Interviewer: The target is a DUF3788 domain-containing protein from Bacteroidota: MEAQMLLRDADIFPSDKILEEALGKNIHNVLLSFLEAVTNKEYGLVIEWRYYNDGKAWLGKAVYKKKTIFWLSVWEGFFKTSFFFTEKHLEAIAELDISETIKDEFAKAKTIGKLISMIFDVNKEDQLDDLLTVVRFKKSLK

The starting nanobody, numbered sequentially along its chain, is: QVQLVESGGGLVQAGGSLRLSCAASGSTFDYEAMGWYRQAPGKQRELVAAIDSDGEIYYADSVKGRFTLSRDNAKNTVYLQMNSLKPEDTAVYYCNVFLFFSYWGQGTQVTVSS

In silico complex, binder last:
Amino acid sequence: MEAQMLLRDADIFPSDKILEEALGKNIHNVLLSFLEAVTNKEYGLVIEWRYYNDGKAWLGKAVYKKKTIFWLSVWEGFFKTSFFFTEKHLEAIAELDISETIKDEFAKAKTIGKLISMIFDVNKEDQLDDLLTVVRFKKSLK
Amino acid sequence: QVQLVESGGGLVQAGGSLRLSCAASGSTFDYEAMGWYRQAPGKQRELVAAIDSDGEIYYADSVKGRFTLSRDNAKNTVYLQMNSLKPEDTAVYYCNVFLFFSYWGQGTQVTVSS
Repeated sequence: MEAQMLLRDADIFPSDKILEEALGKNIHNVLLSFLEAVTNKEYGLVIEWRYYNDGKAWLGKAVYKKKTIFWLSVWEGFFKTSFFFTEKHLEAIAELDISETIKDEFAKAKTIGKLISMIFDVNKEDQLDDLLTVVRFKKSLK
Repeated sequence: QVQLVESGGGLVQAGGSLRLSCAASGSTFDYEAMGWYRQAPGKQRELVAAIDSDGEIYYADSVKGRFTLSRDNAKNTVYLQMNSLKPEDTAVYYCNVFLFFSYWGQGTQVTVSS
């Protein structure tokens, strides 16, 4: 079964209720924990939701000051966070205290020009420590 | 959401110059990267120059020192100034914008005669 991207109706803003309906209660609780952590005073991120016609989906963009930290998309069975890095970050990422699974997937990622994606498909709370480590790392750049 | 308008290609003798432009239109525009790729007949499309959201500019080794990428944020436009053109620069040049989804222009032909 292929994972299906959700939030595809431009007329339906992804309110908290809509997000819970899309993800189910358990995964929605993980999303709430993650969003609370990254939007608190220490992390300082702002989440901006917009509908993108070319992908026909609502996406969340997590911004720190003027810098995009990650993209948030909602799929059947998980939410996805997408980080973009370049070759200059490879050595530092290899040294992050995150699971080897994430590092292995990043090492195999297809490039988009000079951009290399790091993807989290999140459906469990125990994934959040690694995810927050990457958020802090991305915030610290430049 | 994103529409790309390219211009500036043409025929030029070796040693000459051309300036390509690519205007991105839509609502408030931000991107992870914007720039230019090129494809010569029988070859793979290759990155020429790109600017990321932090303002860092990347060039292919084959064009460094000869090509200059610049950006006009007020117009959401990038420019590629191509100096000291060589026959091997002959290709179709494509504007590319990446903002989670990848958007491509129609391409503009650059032909450099010896």

Designer: All structures and outcomes here are computed predictions, and none has been confirmed by experiment.

Interviewer: What does the first candidate, Phe101Leu in CDR3, do?

Designer: It is predicted to bind worse than the starting design, our baseline. The phenylalanine lies against the target's Tyr52, Gly55 and Leu59, whereas leucine reaches only Gly55, and the nanobody shifts its pose. A broad ring probably covers this patch better than a smaller, branched side chain.

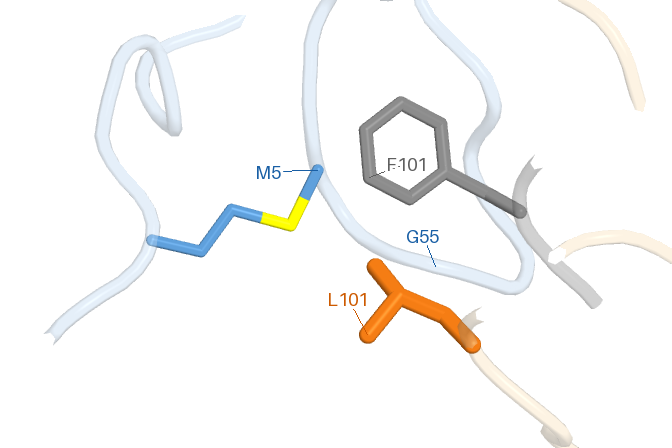
Phe101Leu near the target's Met5 and Gly55, with the old binder overlaid on the new pose, the old side chain gray, the new one orange and target residues blue. Dashes in these pictures mark polar contacts in a single prediction; the text counts only contacts that most of the models share.

Interviewer: What about Asp54Gln in CDR2 together with Phe101Gln?

Designer: That candidate is predicted to bind far worse. The binder's Asp54 only grazes the target's Lys67 and Lys142, and Phe101 provides the packing just described. With both glutamines, no reliable binding arrangement emerges. Losing the ring is a plausible cause, but the two effects can't be separated.

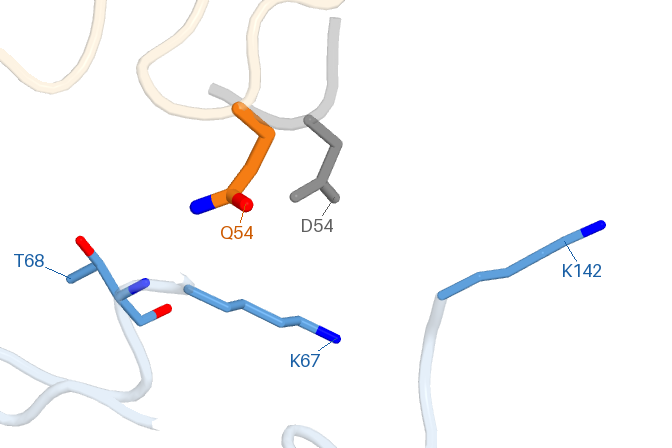
Asp54Gln with the target's Lys67, Thr68 and Lys142.

Interviewer: Next come Ala33Leu in CDR1 and Asp54Glu.

Designer: Predicted binding is better, and both enter the baseline. Alanine touches only the target's Leu115, while leucine extends to Gly113 and Lys114 as well. Glutamate, one carbon longer than aspartate, forms a salt bridge with the target's Lys88 and hydrogen bonds with His89 and Lys142. The binder's Glu32 loses a hydrogen bond to the target's Trp71. Extra reach seems useful at both positions, though either mutation could account for the gain.

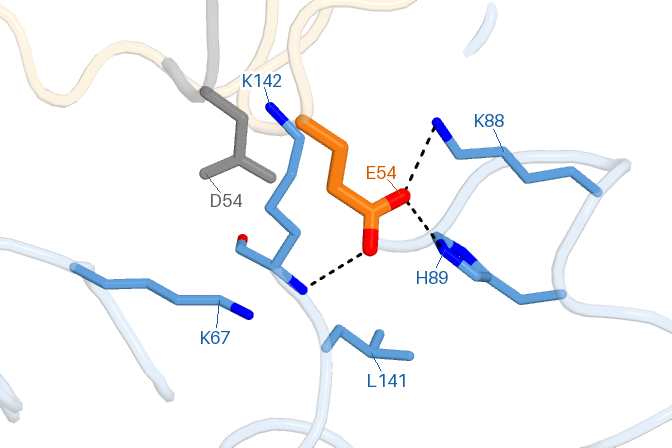
Asp54Glu among the target's Lys67, Lys88, His89, Leu141 and Lys142.

Interviewer: How does Glu56Tyr in CDR2 fare with Phe100Val in CDR3?

Designer: The pair is predicted to bind far worse, so the baseline stays. Glu56 has a salt bridge to the target's Lys88, but tyrosine finds no lasting partner. Phe100 sits against the target's Leu59, Trp71 and Phe84, and the smaller valine no longer reaches Phe84. A charge pair and some hydrophobic packing vanish together, and either could matter.

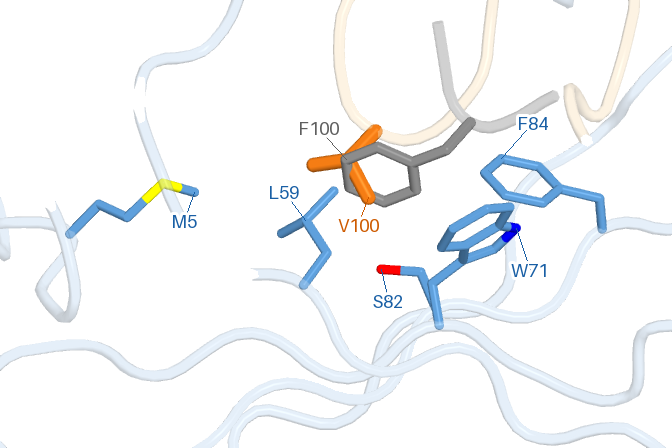
Phe100Val with the target's Leu59, Trp71, Ser82 and Phe84.

Interviewer: And Leu99Asp, also in CDR3?

Designer: This one is predicted to bind better and is carried forward. Leucine rests on the target's Trp71. Aspartate keeps that contact and adds a salt bridge to the target's Lys61. Although its neighbors in the loop are phenylalanines, this position lies within reach of a positive charge, which probably explains why an acid suits it.

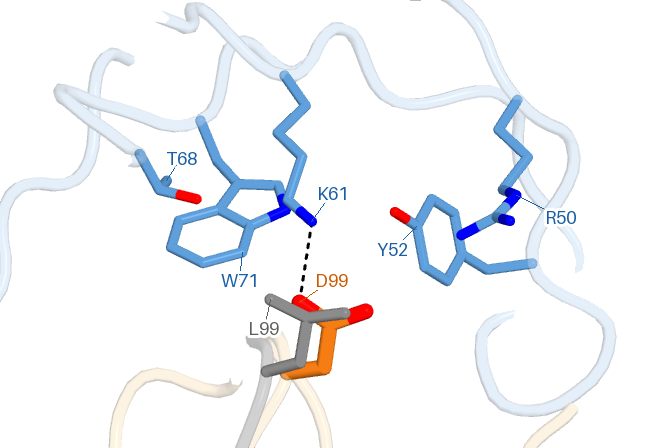
Leu99Asp near the target's Arg50, Lys61 and Trp71.

Interviewer: What happens with Phe98Pro and Phe100Tyr, both in CDR3?

Designer: Binding is predicted to be far worse, and neither is kept. Phe98 contacts the target's Phe84, Ile112 and Leu115. Proline loses Phe84 and also restricts the backbone. Tyrosine at 100 retains the old contacts and adds the target's Ser82, but brings a polar hydroxyl into a largely hydrophobic patch. The binder's Glu54 also loses its hydrogen bond to the target's His89. Neither mutation can be singled out.

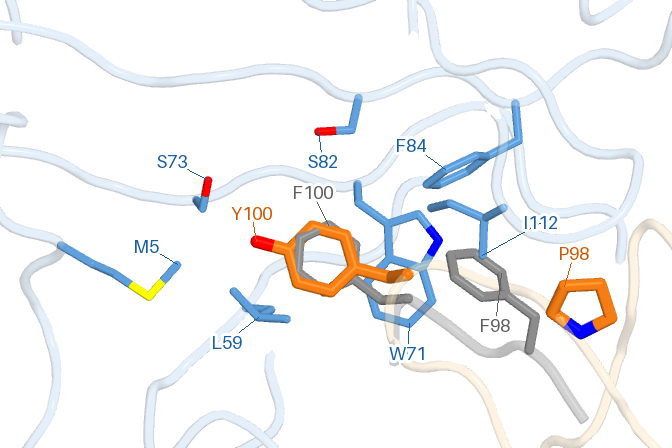
Phe98Pro and Phe100Tyr with the target's Leu59, Trp71, Ser82, Phe84 and Ile112.

Interviewer: Suppose Glu32Lys in CDR1 is combined with Phe98Tyr.

Designer: The candidate is predicted to bind far worse and is dropped. Glu32 forms a salt bridge with the target's Lys138. Lysine still packs against the surface nearby but cannot pair with another positive charge. Tyrosine at 98, like proline, keeps the target's Ile112 and Leu115 and loses Phe84. The charge reversal, the lost ring contact or both may be responsible.

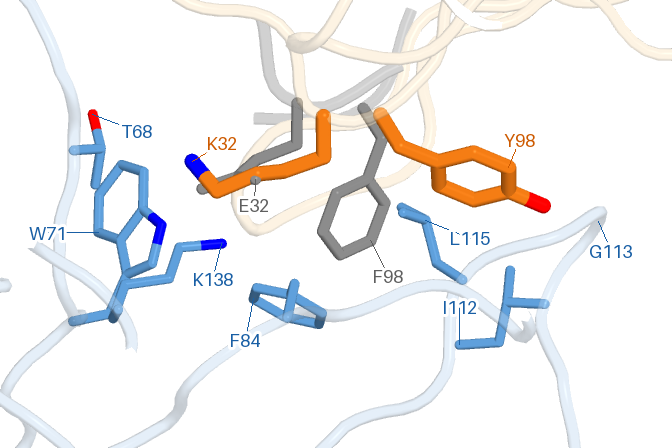
Glu32Lys and Phe98Tyr with the target's Phe84, Ile112, Leu115 and Lys138.

Interviewer: What does Phe29Asp in CDR1 do?

Designer: It is predicted to bind better and joins the baseline. The phenylalanine has no consistent contact with the target. Aspartate forms a salt bridge with the target's Lys61 and touches Val63 and Lys66. More of the loop engages too: the binder's Gly26, Ser27 and Asp30 gain hydrogen bonds to the target's Arg50, Lys61 and Lys66, respectively. These gains apparently outweigh sitting near the target's Glu48, another negative charge.

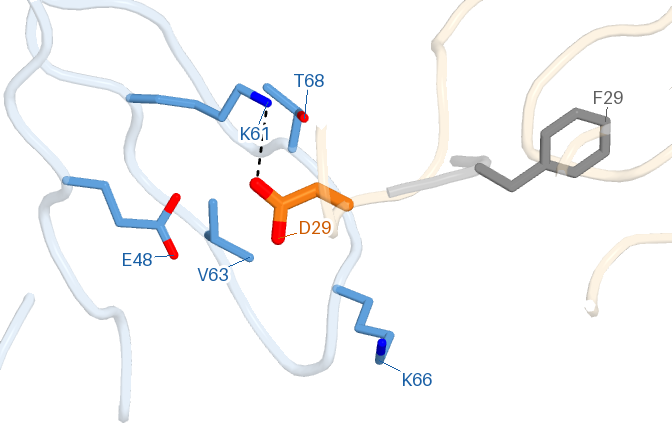
Phe29Asp near the target's Glu48, Lys61, Val63 and Lys66, with the old binder overlaid on the new pose.

Interviewer: How about Asp52Leu in CDR2?

Designer: Predicted binding is worse, so aspartate stays. It forms a salt bridge with the target's Lys88, which leucine exchanges for packing on Thr86. The binder's Leu33 also loses touch with the target's Gly113 and Lys114. The new contact seems a poor substitute for the charge pair.

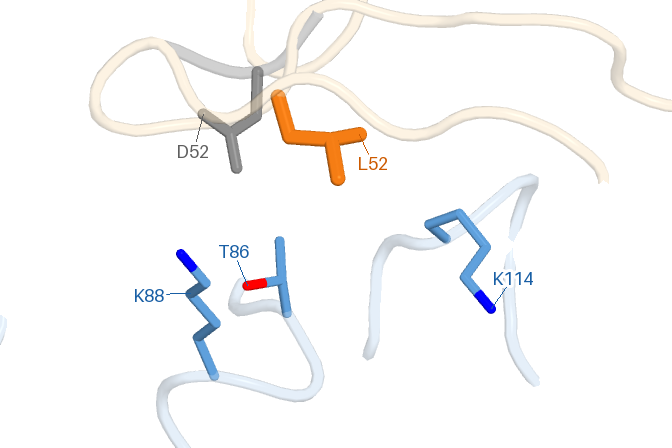
Asp52Leu with the target's Thr86, Lys88 and Lys114.

Interviewer: What follows from Tyr103Arg in CDR3?

Designer: The candidate is predicted to bind about as well as the baseline, which is retained. Tyrosine packs against the target's Asp54 and hydrogen bonds to it, while arginine makes a salt bridge there. Elsewhere, the binder's Ser27 loses its bond to the target's Lys61. Either way of engaging the aspartate appears acceptable, so a new salt bridge isn't automatically a gain.

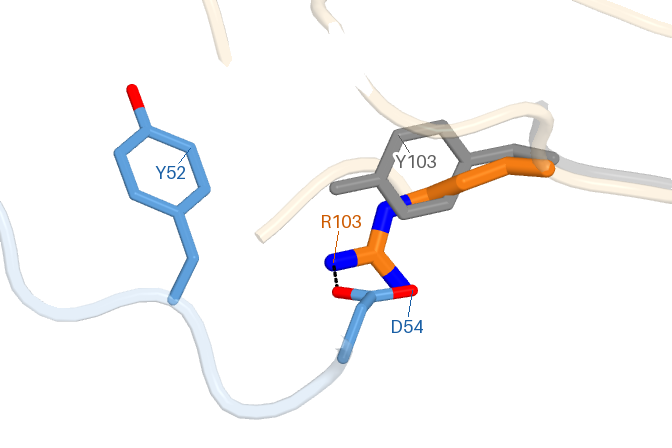
Tyr103Arg beside the target's Tyr52 and Asp54.

Interviewer: And Glu32Val with Phe101Arg?

Designer: Together they are predicted to bind worse, and both are set aside. In this baseline, Glu32 hydrogen bonds to the target's Trp71 and pairs with Lys138. Valine can do neither and simply packs on Trp71 and Leu115. Arginine at 101 gains a salt bridge to the target's Asp54 but gives up the ring's contacts with Tyr52, Gly55 and Leu59. That echoes Phe101Leu, though the change at 32 may contribute as well.

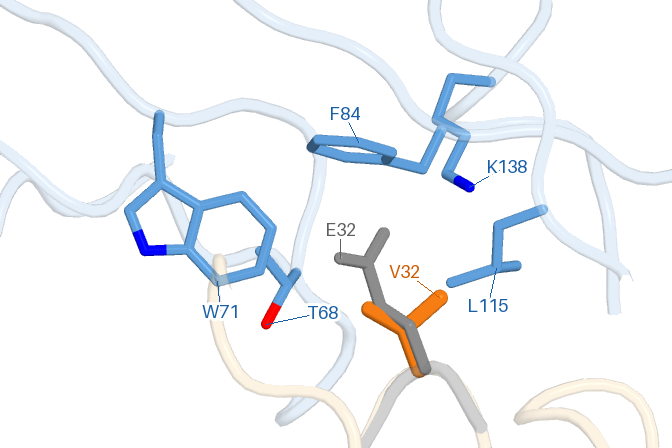
Glu32Val with the target's Thr68, Trp71, Phe84, Leu115 and Lys138.

Interviewer: What about Phe100Trp?

Designer: Predicted binding is essentially unchanged, and phenylalanine remains. Tryptophan keeps the target's Leu59, Trp71 and Phe84 and adds Ser82, while the binder's neighboring Phe101 loses Leu59. The site seems to have room for a larger aromatic ring without rewarding it.

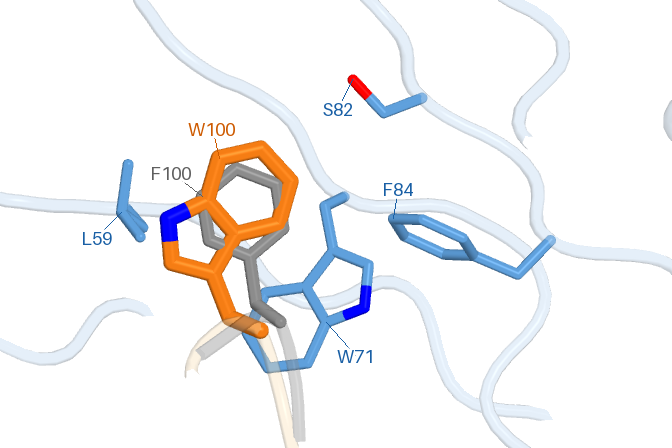
Phe100Trp against the target's Leu59, Trp71, Ser82 and Phe84.

Interviewer: How do Glu32Asp and Asp99Asn fare together?

Designer: They are predicted to bind worse, leaving the baseline as it is. The shorter acid at 32 loses the bonds to the target's Trp71 and Lys138 and touches only Leu115. Asparagine at 99 still rests on Trp71 but lacks the charge for a salt bridge with the target's Lys61. CDR1 also loses backbone hydrogen bonds to the target. Reach may matter at one position and charge at the other, though their shares are unknown.

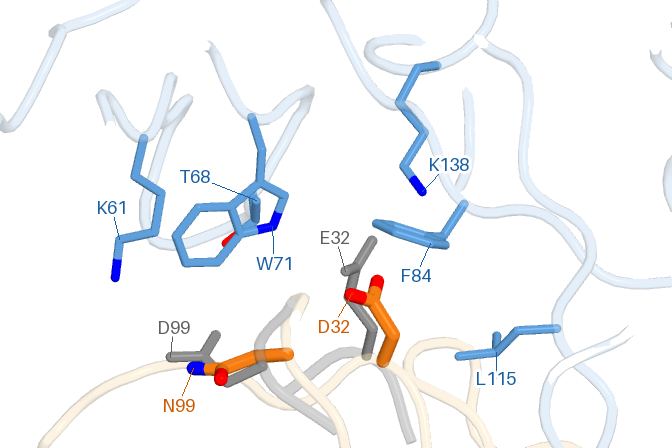
Glu32Asp and Asp99Asn with the target's Lys61, Trp71, Leu115 and Lys138.

Interviewer: What if Phe100Leu accompanies Tyr103Arg?

Designer: That candidate is predicted to bind far worse and isn't kept. Arginine again pairs with the target's Asp54, and since it makes little difference alone, leucine is the likelier cause. Yet leucine touches the same target residues as phenylalanine, Leu59, Trp71 and Phe84, so those contacts don't explain the drop. Some CDR1 contacts rearrange, and perhaps a flat ring seats the binder against those aromatics in a way leucine cannot.

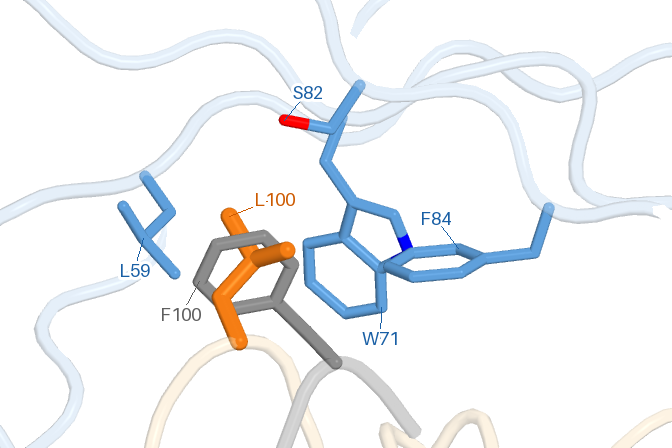
Phe100Leu with the target's Leu59, Trp71, Ser82 and Phe84.

Interviewer: What does Asp52Gln do?

Designer: It is predicted to bind worse, so Asp52 stays. Like leucine, glutamine packs on the target's Thr86 and loses the salt bridge to Lys88. A new one between the binder's Glu54 and the target's Lys67 apparently doesn't compensate. With both a hydrophobic and a neutral polar replacement falling short, the negative charge looks important.

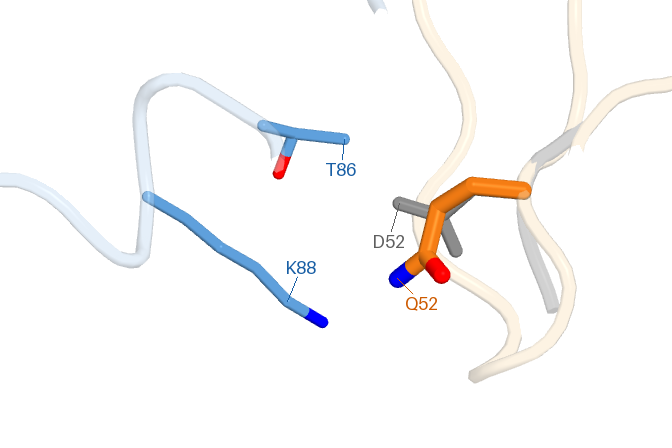
Asp52Gln near the target's Thr86 and Lys88.

Interviewer: And Tyr58Glu in CDR2?

Designer: The prediction is for worse binding, and tyrosine is retained. It hydrogen bonds to the target's Thr86 and lies against both Thr86 and Lys114, whereas glutamate hardly reaches Lys114. The binder's Asp52 gains a salt bridge to that lysine, but its framework Leu47 loses contact with it. A nearby lysine doesn't guarantee that an acid helps, and here the ring and hydroxyl probably contribute more.

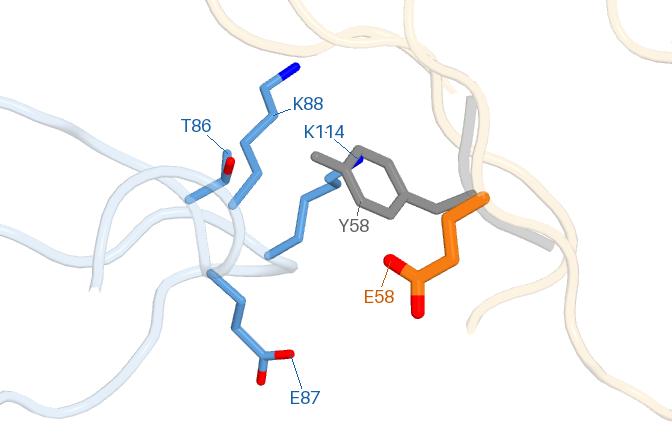
Tyr58Glu with the target's Thr86, Glu87, Lys88 and Lys114.

Interviewer: Which design comes out best overall?

Designer: The one carrying Phe29Asp, Ala33Leu, Asp54Glu and Leu99Asp. It is predicted to bind far better than the start, with a confidently modelled interface. Its sequence is: QVQLVESGGGLVQAGGSLRLSCAASGSTDDYELMGWYRQAPGKQRELVAAIDSEGEIYYADSVKGRFTLSRDNAKNTVYLQMNSLKPEDTAVYYCNVFDFFSYWGQGTQVTVSS

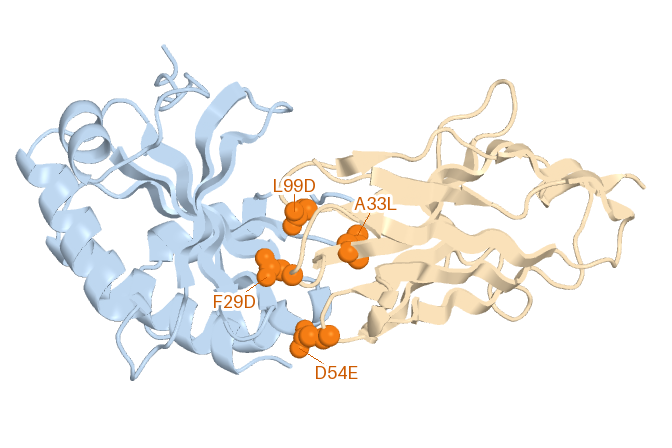
The final complex, with the target pale blue, the binder pale orange and side chains that differ from the start shown as orange spheres.

Interviewer: So what does this target want from a binder?

Designer: The predictions favor an aromatic center surrounded by well-placed acids. The binder's Phe98, Phe100 and Phe101 cover the target's Tyr52, Leu59, Trp71, Phe84, Ile112 and Leu115, with tryptophan tolerated at 100. Around them, the binder's Asp29 and Asp99 pair with the target's Lys61, Glu32 with Lys138, and Asp52 and Glu54 with Lys88. The binder's Leu33 and Tyr58 pack around the target's Lys114, and position 103 accepts tyrosine or arginine. The evidence at 32, 33, 54 and 98 comes only from paired mutations, so it is less certain.

The predictions argue against replacing the rings at 100 and 101 with nonaromatic side chains, removing the charge at 52, or trading Tyr58 for an acid. More tentatively, they discourage replacing Phe98, or shortening Glu32 or changing its charge. An added acid is favored where it reaches a lysine without sacrificing useful packing.